# Fitting a nanobody to the helical face of a DUF982 protein

How does a binder hold a surface that is greasy in some places and charged in others? The site here, on a DUF982 domain-containing protein from Rhizobiaceae, is mostly helical, with methionine, phenylalanine, leucine and alanine lying beside arginine and glutamate. A binder has to cover the former without stranding the latter away from water and hydrogen-bond partners.

Target sequence: MLSVIWDNALAILLPGMPRAMEIKDPRNAMFVLAEKWPVTYGRAFQRALAFCAKAIEGKCSPSKARLAFLAAAREANVVVVR

Starting nanobody: QVQLVESGGGLVQAGGSLRLSCAASGSIFFIFSMGWYRQAPGKQRELVATIDSDGDTDYADSVKGRFTISRDNAKNTVYLQMNSLKPEDTAVYYCRHWLSLRSFELDYWGQGTQVTVSS

The two are predicted to dock like this:
């Protein structure tokens, strides 16, 4: 499997959810951004989508996608618990 | 949640034109491929036109030269300009947005808009 699993999974708390959700890799991140994210706009949101897609294809490092996802969380006021 | 809403369908005489629009809510529009499909009663759904994230287009042979697909990233919208319409173009037209990556797919369909071409 050409997985781009992050060394350390992230845990985020989406608005209205009782428990943090674990995000292990750019595929998890892409799904959450597309289906669960509290907003559908913003520069960091768009960049996170782009870098996660690139990381899935092996076209950028998993750490770059992880940093982009964290920036999107900050932009959207999504709590990162670890 | 991504939702796709088609509009612009209707009744038109043969030789006429229609422009279909498909607006995406929850937009991740710029990285997706987009397309239009159609289904006439009793037939299988068929591909009409596609446009990828780089803007490259492809068309079914039956519509080449008559139909043009385009996208407007600022409006999160894909269009299908249909000229020189024929009765055989009568169908429900469906918008599709998809992303196909290594072991990862997202695939969204609209509910469809009716196009009826009378002779």
């Amino acid at each position: 499997m050409l997985s781009v699993i992050w060394d350390n999974a992230l845990a985020i708390l989406l608005p209205g959810m009782p428990r943090a959700m674990e995000i292990k890799d750019p595929r998890n991140a892409m799904f959450v951004l597309a289906e669960k994210w509290p907003v559908t706009y913003g520069r960091a949101f768009q960049r996170a989508l782009a870098f996660c897609a690139k990381a899935i294809e092996g076209k950028c490092s998993p750490s770059k996608a992880r940093l982009a996802f964290l920036a999107a969380a900050r932009e959207a006021n999504v709590v990162v618990v670890r | 949640q991504v939702q796709l809403v088609e509009s612009g369908g209707g009744l038109v005489q043969a030789g006429g034109s229609l422009r279909l629009s498909c607006a995406a809510s929850g937009s991740i529009f710029f990285i997706f491929s987009m397309g239009w499909y159609r289904q006439a009663p009793g037939k299988q759904r068929e591909l009409v036109a596609t446009i990828d994230s780089d803007g490259d287009t492809d068309y079914a042979d039956s519509v080449k030269g008559r139909f043009t697909i385009s996208r407007d990233n600022a409006k999160n919208t894909v269009y299908l300009q249909m000229n020189s319409l024929k009765p055989e173009d009568t169908a429900v037209y469906y918008c599709r947005h998809w992303l196909s990556l290594r072991s990862f797919e997202l695939d969204y369909w609209g509910q469809g808009t009716q196009v009826t071409v009378s002779s």

All structures and binding effects below are computed predictions, and however plausible, none has been measured. Numbering runs sequentially along each chain, without an antibody scheme.

At the start, the nanobody's CDR1 loop sets I28, F30 and I31 against the target's nonpolar patch around L49. Its CDR3 loop adds L99, L101 and F104, along with hydrogen bonds to target R27, E35 and E57. Every substitution is in the binder. Each mutant is built on the best design so far and compared with it, and only improvements are carried forward.

## F30T, L101H and F104Q

The F30T, L101H, F104Q mutant is expected to bind far more weakly than the starting design. F30 originally rests on target Q46 and A50, L101 on target A53, I56 and E57, and F104 on target R27, M30, F31 and I56. Making all three polar probably sacrifices much of the hydrophobic contact. The mutant has no reliable binding pose, so its own contacts are unknown.

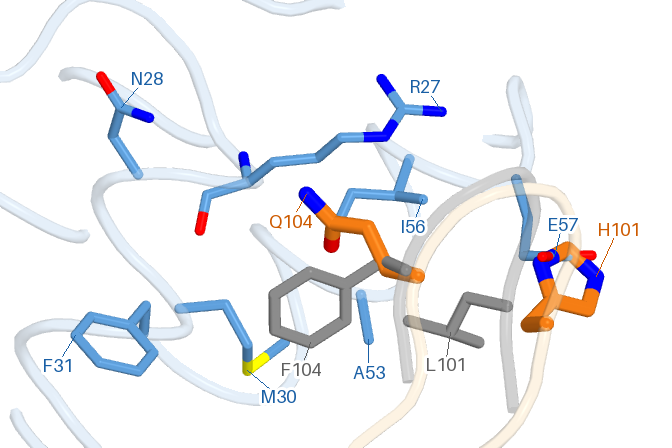
L101H and F104Q overlaid on the earlier pose near target M30, F31 and I56, with old side chains gray, new ones orange and target residues blue. These views use one predicted model apiece and draw its polar contacts as dashes; only those that persist from model to model count as bonds in the text.

## R102K and Y108F

It seems that R102K with Y108F is unfavorable to predicted binding. R102 lies against target E57 and hydrogen bonds to its backbone, while Y108 hydrogen bonds to target E35. Lysine keeps the charge and phenylalanine the ring, but the guanidinium and hydroxyl groups go. With the pose uncertain, either could matter.

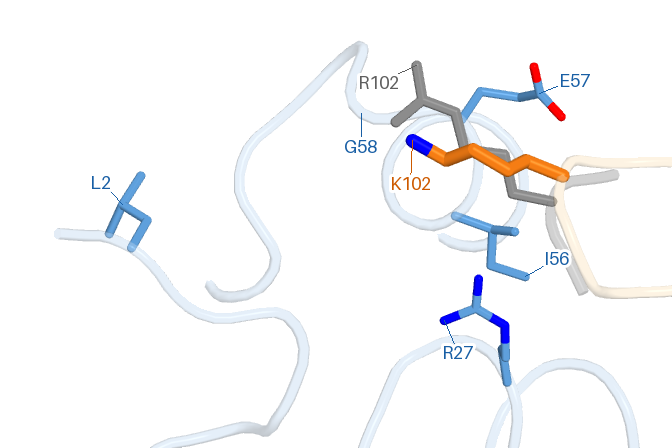
R102K near target R27, I56 and E57.

## F30L, I31V and Y108L

For F30L, I31V and Y108L, the computed result is a large loss in binding, and the model finds no convincing pose. All three side chains shrink. That could loosen the cover I31 gives target M30 and L49 and the cover F30 gives target Q46 and A50. Leucine also cannot replace Y108's hydrogen bond.

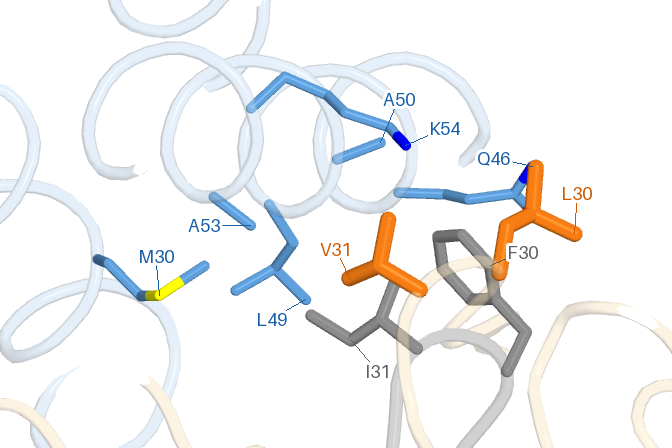
I31V and F30L near target M30, Q46, L49 and A50.

## F30T and R102F

The F30T, R102F mutant is predicted to engage the target less strongly than the starting design. Threonine offers target Q46 and A50 little nonpolar surface, and phenylalanine brings a ring with no hydrogen-bond donors toward acidic target E57. Both are plausible costs, though no dependable pose shows them.

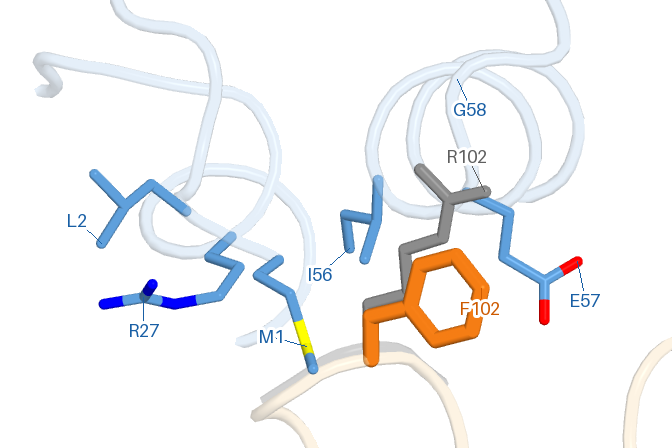
R102F near target R27, I56 and E57.

## R102Q, L106I and Y108F

With R102Q, L106I and Y108F, binding is expected to be much weaker. L106 only grazes target M30, F31, A34 and E35, so its replacement by an isomer looks mild. The other substitutions remove a positive charge beside target E57 and the hydroxyl serving target E35. The pose is unresolved, as is the share of each substitution.

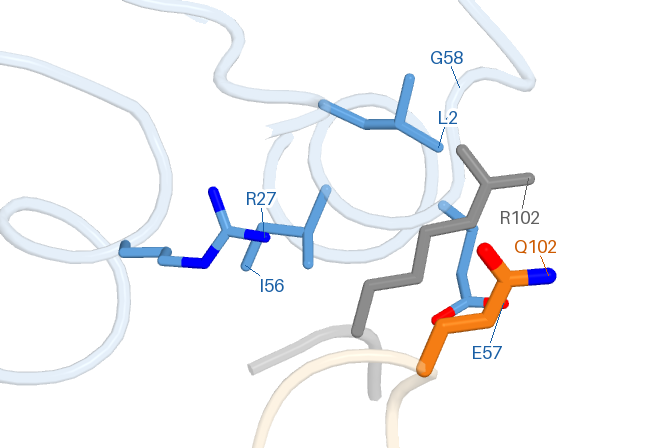
R102Q overlaid on the earlier pose near target R27 and E57.

## I28L, L101K and L106F

Together, I28L, L101K and L106F seem highly unfavorable to predicted binding, leaving no trustworthy pose. I28 normally fits against target F45 and L49, where leucine would branch differently. Lysine at 101 might reach target E57, but it also brings charge to nonpolar target A53 and I56. Phenylalanine at 106 may cause crowding.

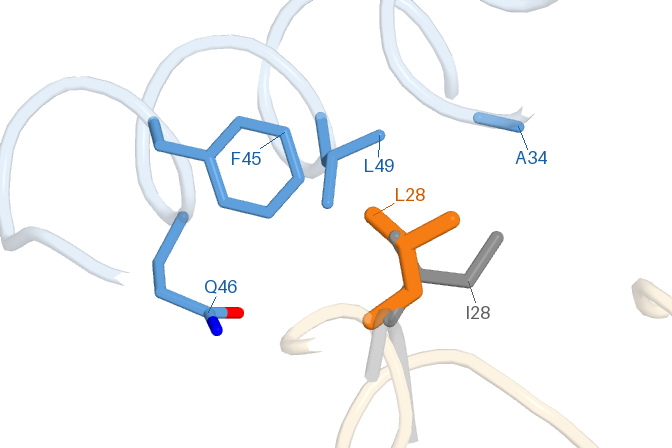
I28L overlaid on the earlier pose near target F45 and L49.

## L101D and Y108F

For L101D with Y108F, the modelled result is a large loss in binding. Aspartate puts a negative charge where leucine touches target I56 and E57, probably trading hydrophobic contact for repulsion. The hydroxyl that bonds to target E35 is gone too, and the mutant cannot be placed with confidence.

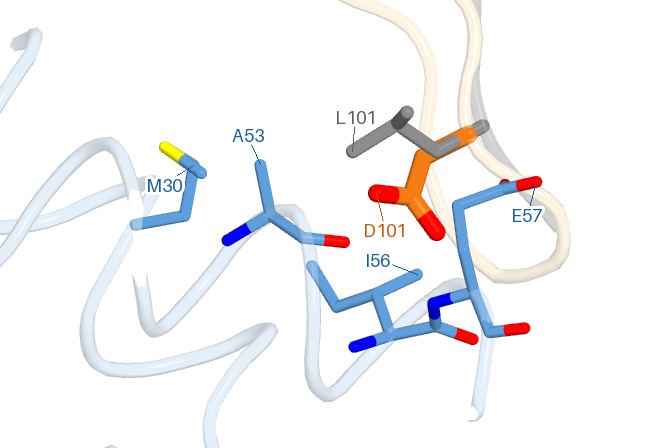
L101D overlaid on the earlier pose near target A53, I56 and E57.

## S27T, L99P and Y108F

The S27T, L99P, Y108F mutant is expected to hold the target far less strongly. Binder S27 only brushes target T40 and F45, whereas L99 leans on target M30. Proline restricts the backbone and could reshape CDR3, compounding the missing Y108 hydroxyl, but there is no reliable pose to check.

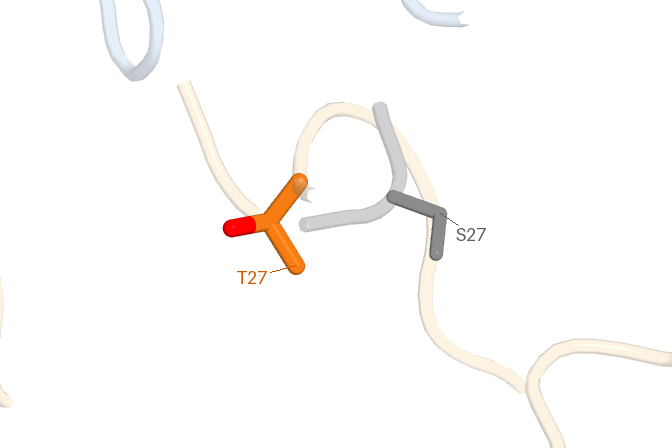
S27T overlaid on the earlier pose, with no target residue close enough to draw.

## F30L and Y108Q

The F30L, Y108Q mutant is predicted to show weaker binding than the starting design. Leucine stays hydrophobic and glutamine can still donate a hydrogen bond, yet neither has the reach or flat face of the ring it replaces. The pose is uncertain, but shape may matter against target Q46, A50 and E35.

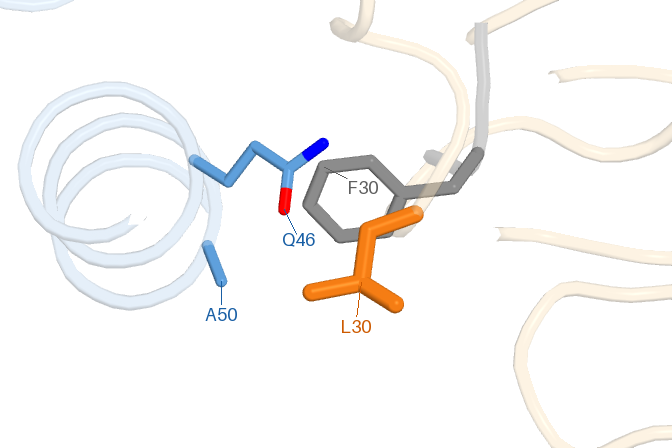
F30L near target Q46 and A50.

## R102G and Y108R

The pair R102G and Y108R appears strongly unfavorable to computed binding. Glycine removes the side chain lying along target E57 and may loosen the loop. Arginine looks like a natural partner for target E35, but any attraction fails to rescue this combination, which has no well-defined pose.

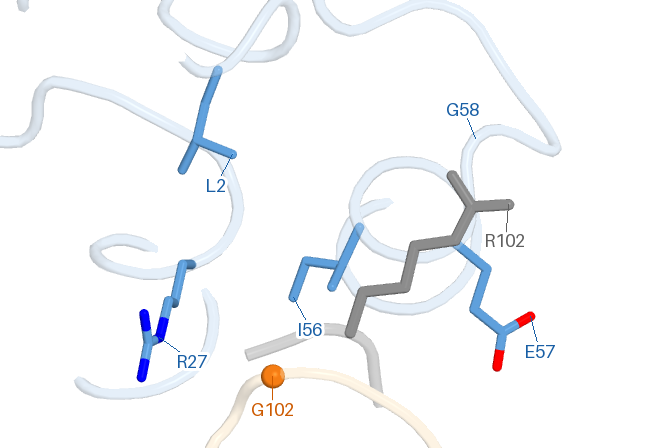
R102G near target R27, I56 and E57.

## R102S and S103G

For R102S with S103G, predicted binding is about level with the starting design. S102 gives up arginine's side-chain contacts with target E57, but its backbone still hydrogen bonds to target R27 and E57. G103 keeps the backbone bond to target R27, and binder Q1 gains a backbone-to-backbone bond with target E35.

This suggests that the main chain does much of the work here, and that arginine is dispensable, at least beside glycine. The pair is not adopted.

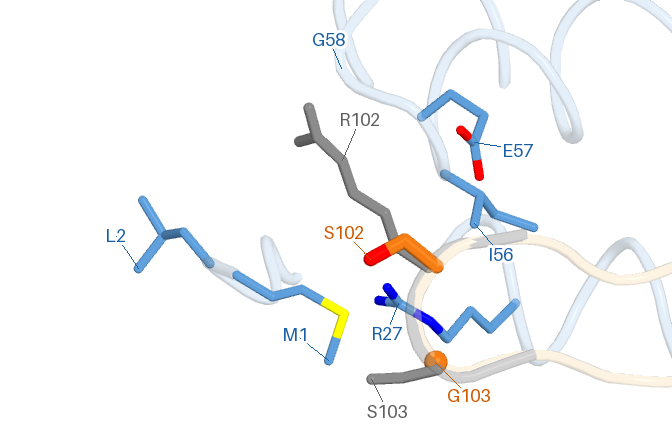
R102S and S103G near target R27, I56 and E57.

## S27M, S103Y and F104W

The S27M, S103Y, F104W mutant is modelled as engaging the target far less strongly. Every side chain grows. Position 103 meets target R27 through its backbone, and F104 already fits among target R27, M30, F31 and I56. Crowding is a reasonable guess, though no credible pose confirms it.

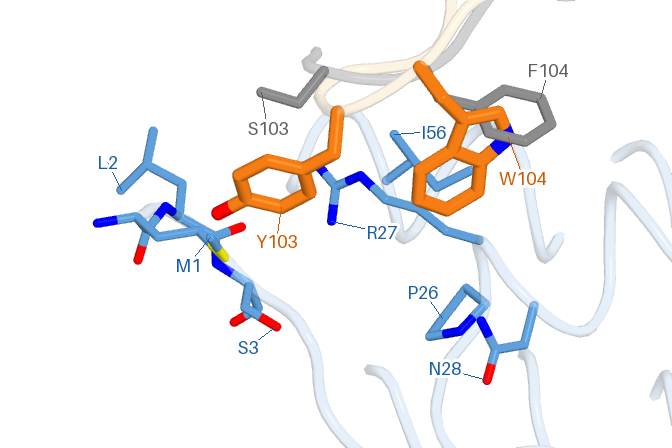
F104W and S103Y overlaid on the earlier pose near target P26, R27 and I56.

## I28V, F30A and L101N

Combining I28V, F30A and L101N is expected to weaken binding greatly. Valine and alanine withdraw carbon from the target helix bearing F45, Q46, L49 and A50, while asparagine offers target I56 a polar amide. Both loops probably lose their nonpolar footing, and the pose becomes uncertain.

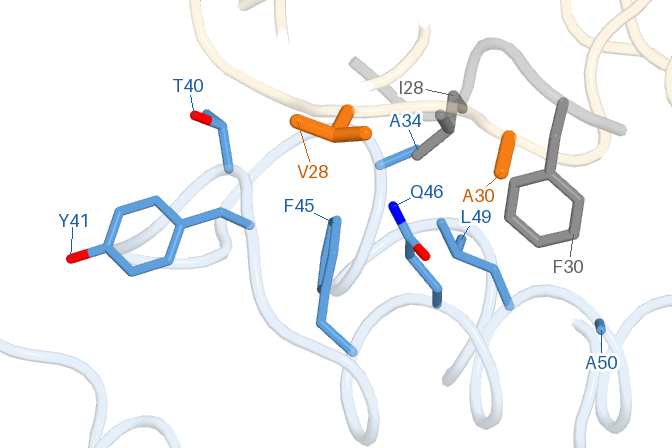
I28V and F30A near target F45, Q46, L49 and A50.

## S27W, S103E and L106D

It seems that S27W, S103E and L106D are very unfavorable to predicted binding. Tryptophan needs much more room than serine near target T40 and F45, and aspartate replaces a leucine that skirts target F31 and acidic E35. Glutamate at 103 could in principle pair with target R27, but no dependable pose supports that.

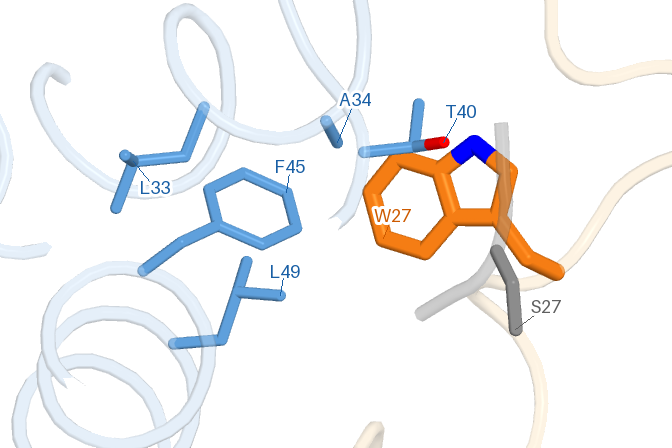
S27W near target T40, F45 and L49.

## F30L, F104L and Y108A

The computed result for F30L, F104L and Y108A is a large drop in binding, without a settled pose. Three aromatic rings disappear at once. Leucine may not span target R27, M30, F31 and I56 as F104 does, and alanine has no hydrogen-bonding side chain to offer target E35.

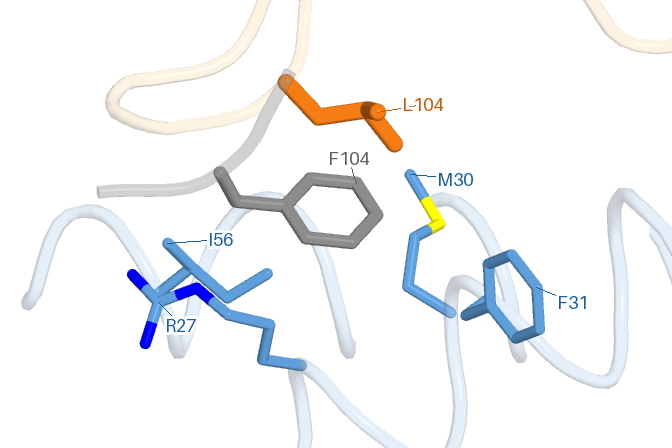
F104L near target R27, M30, F31 and I56.

## G26S and I31L

The G26S, I31L mutant is predicted to engage the target more strongly than the starting design. Where glycine only skims target T40, S26 sits against it, and neighboring binder S27 gains hydrogen bonds to the T40 backbone. L31 keeps isoleucine's contact with target L49 but loses target M30, as does binder L99.

CDR1 may be settling more snugly against the target loop, although the two substitutions cannot be credited separately. Both are carried forward.

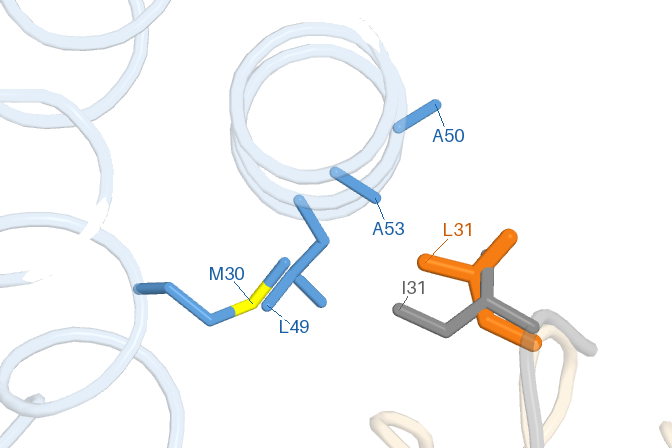
I31L near target M30, L49, A50 and A53.

## R102S, S103G and E105S

Adding R102S, S103G and E105S is expected to strengthen binding over the best design so far. S102 loses arginine's side-chain contacts with target E57 but keeps the backbone bond and regains one to target R27. G103 holds its own bond to target R27. In CDR1, S27 gains a hydrogen bond to target Q46, and F30 picks up target A50 again.

Position 105 has no steady target contact before or after. Since R102S with S103G was neutral earlier, it is tempting to credit E105S, but CDR1 has also changed since then. All three are kept.

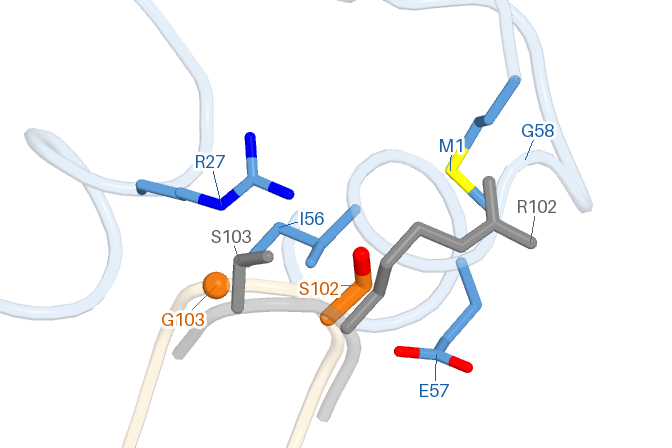
R102S and S103G near target R27, I56 and E57.

## F32L, M34N and S53K

Placed in the best design so far, F32L, M34N and S53K appear favorable to predicted binding. None of these binder positions touches the target steadily, before or after. Elsewhere, L106 settles onto target A34 and I28 leaves target F45. The contacts do not explain the gain, which might come from altered support for the loops. These three are kept as well.

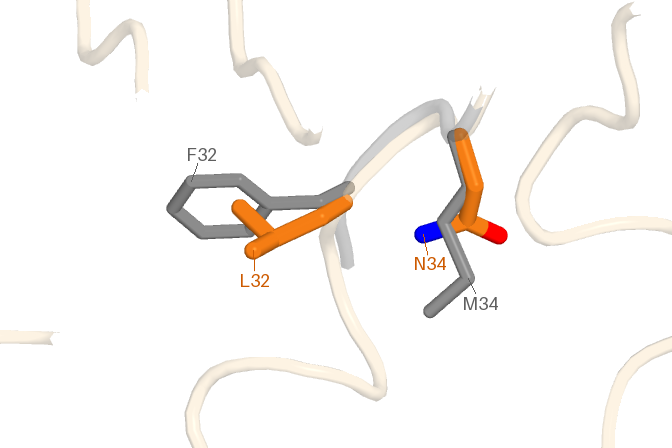
F32L and M34N, with no target residue close enough to draw.

## S27Q, F30V and Y108D

For S27Q, F30V and Y108D, the prediction is a large loss relative to the best design so far, with no reliable pose. Binder S27 by now bonds to the target T40 backbone and nestles against target Y41 and Q46, where glutamine may be too long. Valine offers target Q46, L49 and A50 less surface than F30 does, and aspartate probably repels target E35.

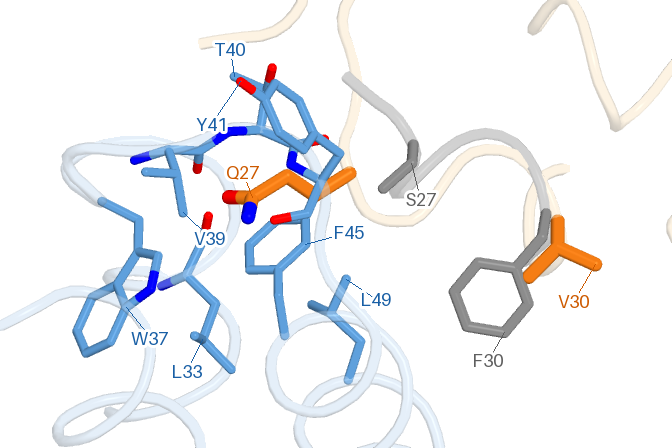
S27Q and F30V overlaid on the earlier pose near target T40, Y41, F45 and L49.

## The final design

The best design overall carries G26S, I31L, F32L, M34N, S53K, R102S, S103G and E105S. It is predicted to bind far better than the start, with a confidently modelled interface.

Final sequence: QVQLVESGGGLVQAGGSLRLSCAASSSIFFLLSNGWYRQAPGKQRELVATIDKDGDTDYADSVKGRFTISRDNAKNTVYLQMNSLKPEDTAVYYCRHWLSLSGFSLDYWGQGTQVTVSS

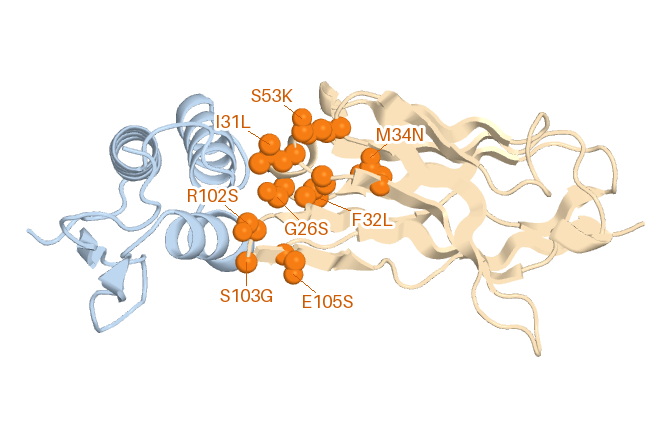
The final complex, with the target pale blue, the binder pale orange and side chains that differ from the start as orange spheres.

## What this target wants from a binder

The predictions favor hydrophobic side chains over the helices. In CDR1, binder I28, F30 and L31 converge on target L49, with the F30 ring also covering target Q46 and A50. In CDR3, L101 meets target A53, I56 and E57, F104 covers target R27, M30 and F31, and L106 rests on target A34.

Around that core, they favor small residues that let the backbone approach. Binder S25, S26 and S27 line target T40, while S102 and G103 offer main-chain hydrogen bonds to target R27 and, from S102, to E57. Target E35 pairs with binder Y108, which supplies both a ring and a hydroxyl.

The predictions disfavor combinations that shrink F30, put polar or charged groups at 101, replace F104 or Y108, or add bulk at 27 or 103. No substitution was tested alone, so these warnings apply to patterns more than to individual residues. The cautious course is to keep the aromatic anchors and L101, and to explore the small loop residues and supporting positions around them.